The starting design was a 71-residue minibinder that lay with its second and third helices against a PRC-barrel domain-containing protein from Alkaliphilus metalliredigens. The structures and the effects on binding described here all came from computation and have not been tested experimentally.

Target sequence: MVKGSELIDQALMKSNGHLTGYRVKRNLYLNRKLELGAFQLYNIENKKEEDKYIFYKRIKNITQKGLEIYSENDIIHHFQMPTLESALKKVIHVIGFEIYNESKDLMGVVKDTVINKKTGKIMALLVSEGYFDDLINGYAILPLNEKIKLEKHNIIFNSEDIRSISHNSGGLKKLLGIEPPN

Starting binder: SEEDQRLFRAMRAKIDAQRGVVERTGSAADMLILLLQQQDFAKAKTARGADTTEVQREIAETEARIFAVMN

In silico complex, binder last:
């Protein structure tokens, strides 16, 4: 698994190890599947160039040195492919989405994703509950399952388990006696 | 170095504590927390040229448990 934030600014490289000159600018998540569908790319040597794109399925391997792609021909402009234009209309940026429980209480804001490297599926969300909560507890973790509802710019979580799980780290949990003394 | 070994002991202690939490709860969220701690430990070792074989095996085991629970 990899965090979505760890993919930002990663270099795209060919199978021979040569760099393409492109880096990841933004993760592009698909709303219906809750998965990483594509990357928006930037050219490190020409920042005035229009951004390009690559589908996640065209990433062969994720390594410490960068993202290995199958072919440089998979790096495309949005206007070159009607399929890409259609896919971009389905993109959500998931980062910054508000998470509500069934009672419509605000539980937190999405700060990061945990991704299955093979499939691009979002396995979990890292959730901020506020600056002070982040200092005391760290980020909460919300595992994704079929019970989660995605609305316009919000995620509705239908499991009671999220509340008990989302506070499973940090110093406040120790004060409430939820964690062992060590 | 001694500073490195102190850091590794602290990170191992945090991982061991979280493993105990996972054994009590069996929850996917607790397993994900454990995984992130193990990955941080692997990164800390890699940055300092230390061997990561054991922690990489632990990461693979934790990932397998998460996939089993979430499917």
């Amino acid at each position: 698994m990899v965090k979505g934030s760890e993919l930002i600014d990663q270099a795209l490289m060919k199978s021979n190890g040569h760099l393409t000159g492109y880096r990841v600018k933004r993760n592009l998540y698909l709303n219906r599947k809750l998965e990483l569908g594509a990357f928006q790319l930037y050219n490190i040597e020409n920042k005035k160039e229009e951004d390009k794109y690559i589908f996640y399925k065209r990433i062969k391997n994720i390594t410490q040195k960068g993202l290995e792609i199958y072919s440089e021909n998979d790096i495309i402009h949005h206007f070159q492919m009607p399929t890409l234009e259609s896919a971009l209309k389905k993109v959500i940026h998931v980062i910054g989405f508000e998470i509500y429980n069934e009672s419509k209480d605000l539980m937190g804001v999405v700060k990061d994703t945990v991704i299955n490297k093979k499939t691009g599926k979002i396995m979990a969300l890292l959730v901020s509950e506020g600056y002070f909560d982040d200092l005391i507890n760290g980020y909460a973790i919300l595992p994704l399952n079929e019970k989660i509802k995605l609305e316009k710019h919000n995620i509705i979580f239908n499991s009671e388990d999220i509340r008990s799980i989302s506070h499973n780290s940090g110093g406040l949990k120790k004060l409430l006696g939820i964690e062992p003394p060590n | 170095s001694e500073e490195d070994q102190r850091l590794f002991r602290a990170m191992r202690a945090k991982i061991d504590a979280q493993r105990g939490v996972v054994e009590r709860t069996g929850s996917a969220a607790d397993m994900l927390i454990l995984l992130l701690q193990q990955q941080d430990f692997a990164k800390a070792k890699t940055a300092r040229g230390a061997d990561t074989t054991e922690v990489q095996r632990e990461i693979a085991e934790t990932e397998a448990r998460i996939f089993a629970v979430m499917n």

On helix 2 of the binder, A28, A29, L32 and I33 covered a hydrophobic patch formed by the target's A124, I141 and P143, while L36 rested against target K3. The target's M1 was surrounded by binder L35, I66 and F67, with Q39 and E63 hydrogen bonding to its backbone. Binder F67 and M70 also met target M123. Binder D30 hydrogen bonded to target N168, and binder K43 formed a salt bridge with target E6, close to the like charge of target K3.

Engineered into the starting design, the A29->N mutation was predicted to loosen binding drastically. The alanine, on helix 2, had packed against target P143, and with asparagine the binder had no reliable pose. A larger, polar side chain probably could not fit against the proline ring and still satisfy its amide. The starting design remained the incumbent.

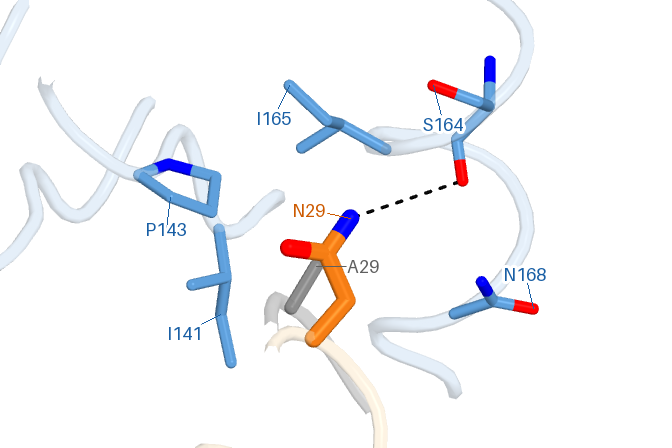
A29->N near target I141, P143 and I165, with the old side chain in gray, the new one in orange and target residues in blue. These views use one predicted model apiece and draw its polar contacts as dashes; the text follows the consensus of the predictions, so the two can differ.

In comparison to the incumbent, the binder carrying I66->M and F67->L showed a large loss of predicted affinity. Both helix 3 residues had touched target M1, and F67 had also reached N116 and M123. The double mutant could not be placed on the target with confidence. Reshaping two neighbors of M1 at once may have been too much, but this mutant could not separate their effects.

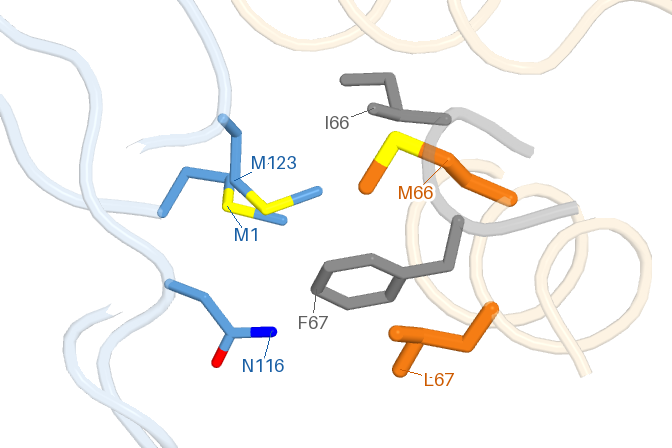
I66->M and F67->L beside target M1, N116 and M123.

With S27->R on the binder, computed affinity increased relative to the incumbent. The serine, in the loop before helix 2, had made no steady contact, whereas arginine hydrogen bonded to target S166 and the backbone of target R163. Its length and hydrogen bond donors likely let it reach a loop that serine could not. Elsewhere, binder L7 picked up target L176 and binder A28 lost P143. This mutant became the incumbent.

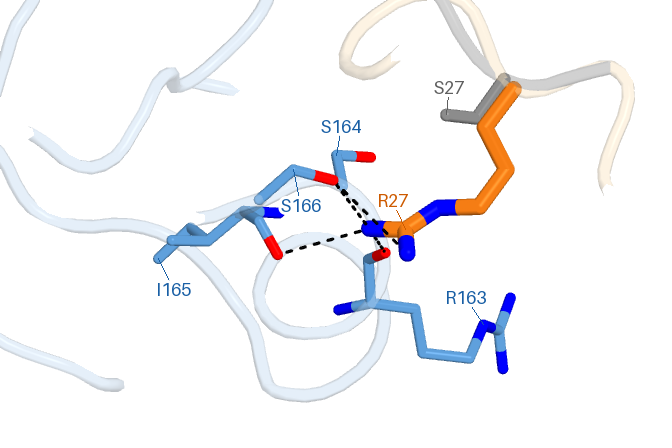
S27->R alongside target R163, S164, I165 and S166.

Introducing A42->S preserved modeled binding. Neither residue at this helix 2 position engaged the target steadily. The contact between binder L7 and target L176 disappeared, which suggested that it had contributed little. The incumbent stayed.

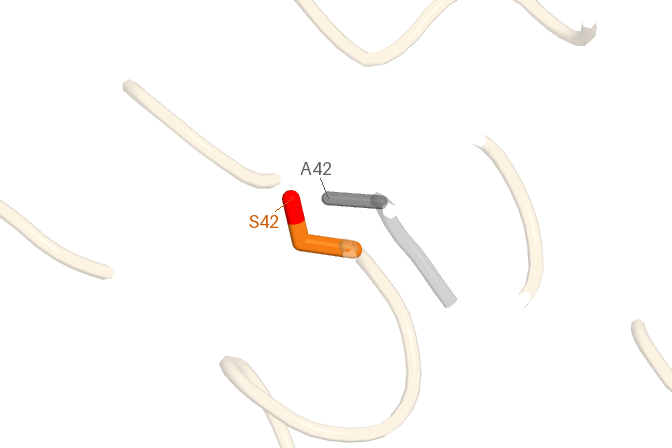
A42->S, with no target residue close enough to be drawn.

The binder carrying Q37->L showed a loss of predicted affinity and was set aside. The glutamine on helix 2 had only grazed target N168, and leucine made no steady contact. A polar residue may have suited that edge better, though so faint a contact hardly explained the loss.

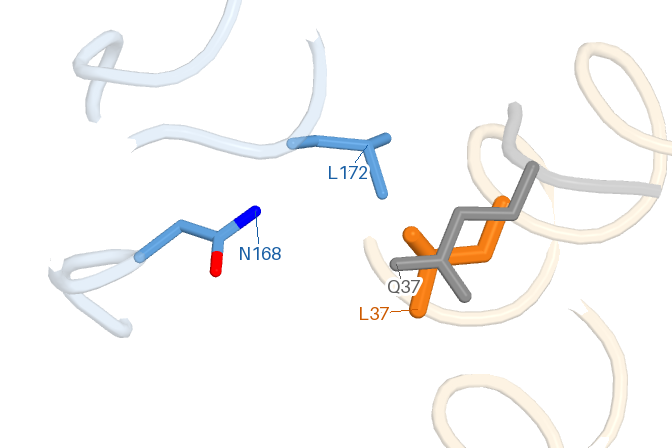
Q37->L near target N168 and L172.

With L32->F and L36->F together, computed affinity rose above the incumbent's. On helix 2, F32 kept the leucine's contacts with target A124, I141 and P143 and added M1, V114 and M123. One turn along, F36 kept target K3 and L126 and added V114 and I141. Binder A28 also regained P143, and binder M70 reached target L144.

The broader aromatic side chains seemed to cover the hydrophobic face of the target's strands more fully, although this comparison could not divide the credit between them. Both were carried forward with R27.

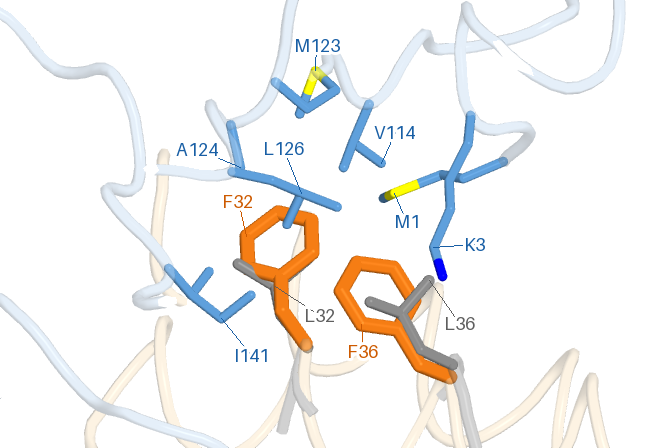
L32->F and L36->F against target M1, K3, V114, M123, A124, L126 and I141.

Engineered into the new incumbent, F32->E was predicted to weaken binding severely. The phenylalanine had sat amid the target's nonpolar side chains, and the glutamate mutant had no dependable pose. Burying a carboxylate there would presumably strip away its water without supplying a charged partner. F32 was retained.

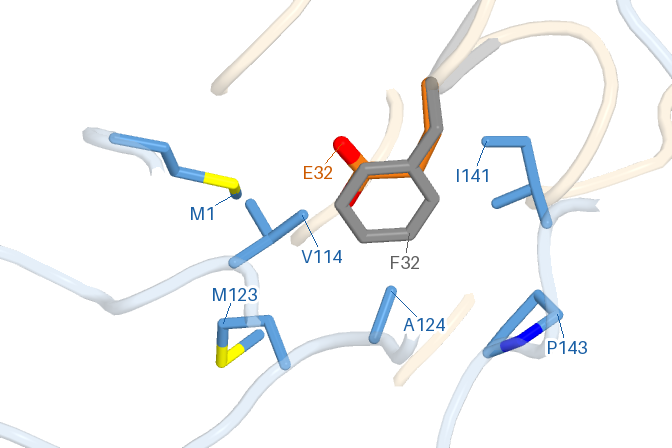
F32->E, laid onto the earlier design's pose, among target M1, V114, M123, A124, I141 and P143.

The binder carrying Q56->D showed no real change in expected affinity. This helix 3 position had no steady contact before or after, so the added charge apparently had nothing on the target to attract or repel. The mutation was not kept.

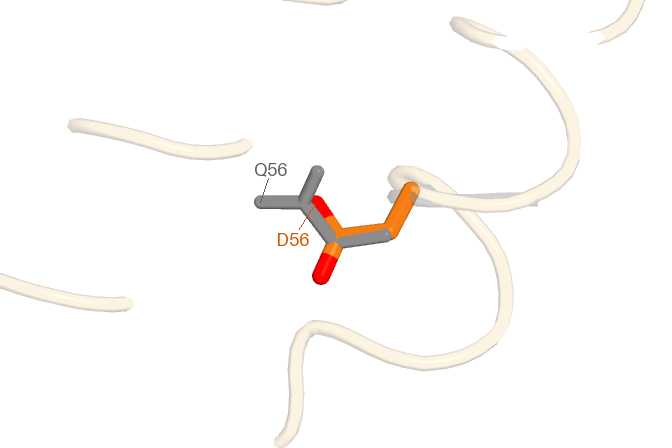
Q56->D, with no target residue within drawing range.

With I66->M alone, modeled affinity decreased relative to the incumbent, which stayed in place. Both side chains packed against target M1, so no lost partner accounted for the result. The branched, more rigid isoleucine may simply have offered a better surface than a flexible methionine.

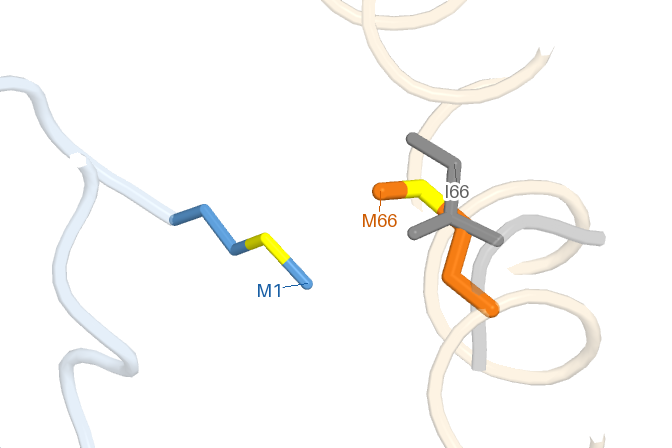
I66->M next to target M1.

The I33->A mutation tightened predicted binding. On helix 2, the isoleucine had pressed against target I141, S166 and H167, while alanine only brushed I141 and H167. Less contact with a better result suggested that the branched side chain had crowded the target's polar loop. Alanine's preference for helices could also have helped. A33 joined R27, F32 and F36 in the incumbent.

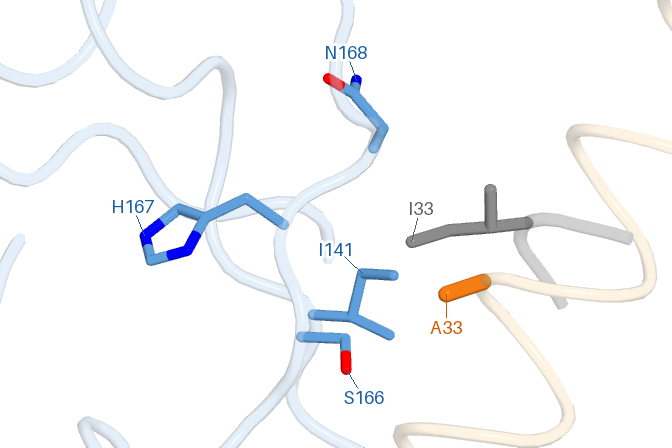
I33->A near target I141, S166, H167 and N168.

In comparison to that incumbent, the binder carrying the reversion F36->L showed essentially unchanged computed affinity. Leucine held on to target K3 and L126 but gave up V114 and I141, and the pose shifted. The ring's extra reach therefore looked dispensable in this background, though F36 stayed for lack of any gain.

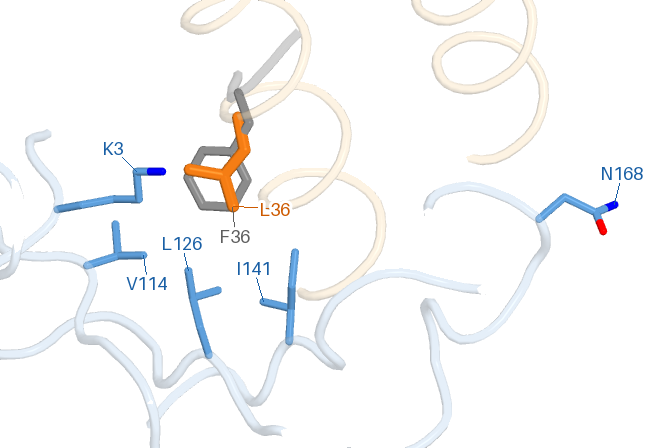
F36->L beside target K3, V114, L126 and I141.

With Q37->L in the updated binder, predicted affinity matched the incumbent's. This time the glutamine had lightly touched target S169, and leucine again found no steady partner. The earlier penalty did not recur, so it may have depended on the surrounding residues. Leucine had helped in neither setting, and Q37 stayed.

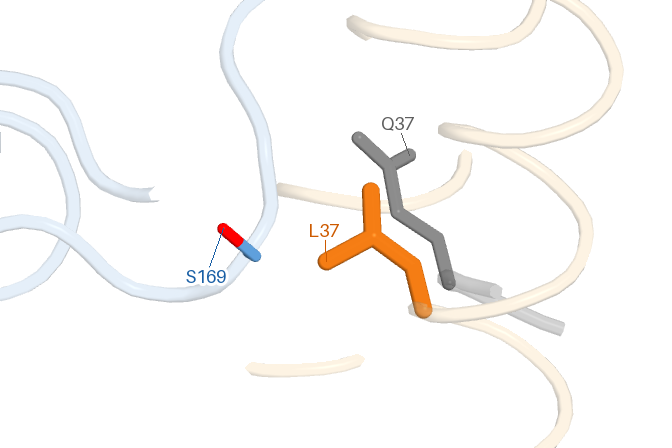
Q37->L near target S169.

Engineered into the incumbent, the reversion F32->L loosened modeled binding. Leucine still packed on target I141 and P143 but lost M1, V114, M123 and A124. Being hydrophobic was apparently not enough to get the most from this site. Set beside the neutral reversion at position 36, this pointed to F32 as the main source of the paired phenylalanines' benefit, and it was kept.

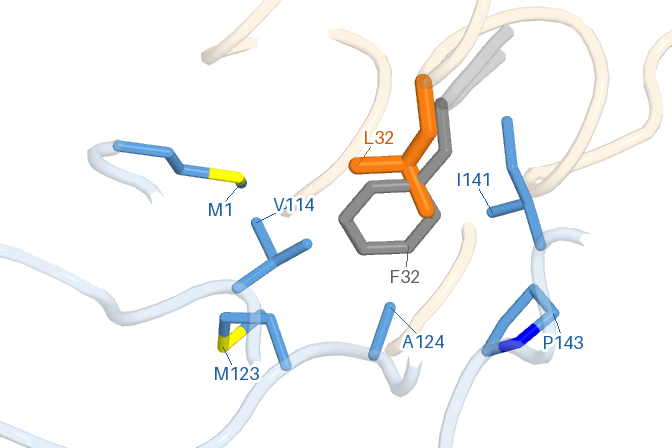
F32->L among target M1, V114, M123, A124, I141 and P143.

The binder carrying A13->L showed no appreciable change in predicted affinity. The position lay on helix 1, and even the larger side chain made no steady contact with the target. The incumbent was unchanged.

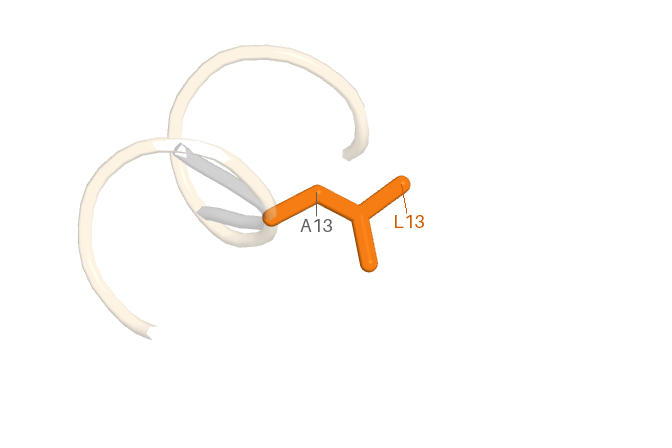
A13->L, with the old binder laid onto the new pose and no target residue near enough to be drawn.

With A13->S, computed affinity was level with the incumbent's. Serine stayed clear of the target just as alanine had. Since neither bulk nor polarity made a difference, the position appeared to have little say in binding, and alanine remained.

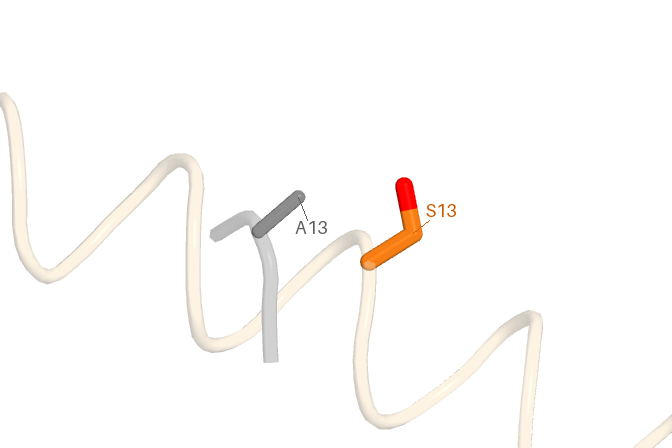
A13->S, with no target residue close enough to be shown.

On its own, F67->L was predicted to preserve binding. Leucine maintained the contact with target M1 while losing N116 and M123, which suggested that packing on M1 was enough here. Of the two helix 3 mutations once paired, I66->M now looked the more harmful. Neither alone reproduced the pair's large loss, but the background had also changed by then. F67 stayed.

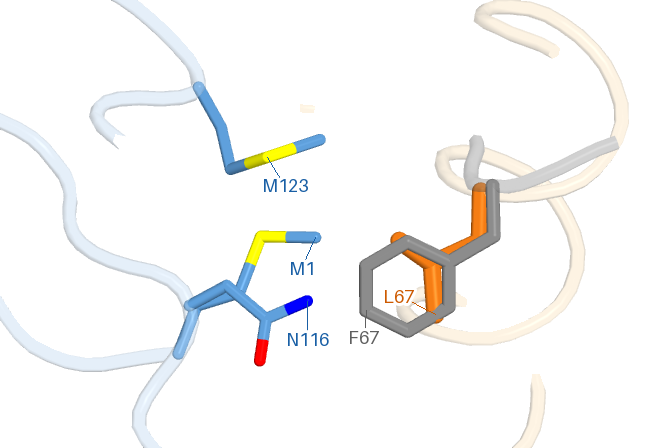
F67->L beside target M1, N116 and M123.

In comparison to the incumbent, the binder carrying A42->S showed about the same expected affinity. As in the earlier background, neither side chain made steady contact with the target, and the mutation was not adopted.

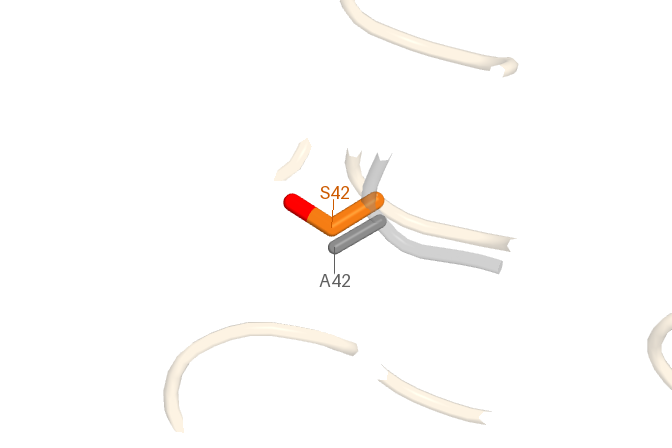
A42->S, with no target residue in drawing range.

The best design overall carried S27->R, L32->F, I33->A and L36->F. It was predicted to bind far better than the starting design, and its interface was modeled with confidence.

Final binder: SEEDQRLFRAMRAKIDAQRGVVERTGRAADMFALLFQQQDFAKAKTARGADTTEVQREIAETEARIFAVMN

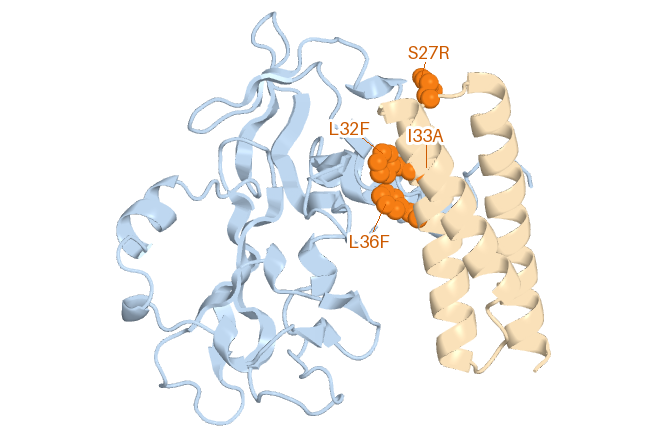
The final complex, with the target in pale blue, the binder in pale orange and the side chains that differ from the start as orange spheres.

Taken together, the predictions favored a large aromatic residue at binder position 32, spanning the target's M1, V114, M123, A124, I141 and P143. Leucine was weaker there and glutamate far worse. Beside it, they favored small side chains, with alanine over asparagine at 29, against target P143 and I165, and alanine over isoleucine at 33. Binder positions 36 and 67 accepted either phenylalanine or leucine, while 66 preferred isoleucine to methionine against target M1.

At the rim, the predictions favored arginine at binder position 27. In the final model it packed on target S164 and binder D30 hydrogen bonded to S166, so the arginine's reach may have mattered more than its original hydrogen bonds. Binder Q39 and E63 still held the backbone of target M1, K43 paired with target E6, and A28, L35 and M70 added packing, though none of these was varied. Binder positions 13, 42 and 56 made little difference, and leucine at 37 offered nothing. The main things to avoid, on these predictions, were charge in the hydrophobic center, extra bulk immediately beside it, and the combination of methionine at 66 with leucine at 67.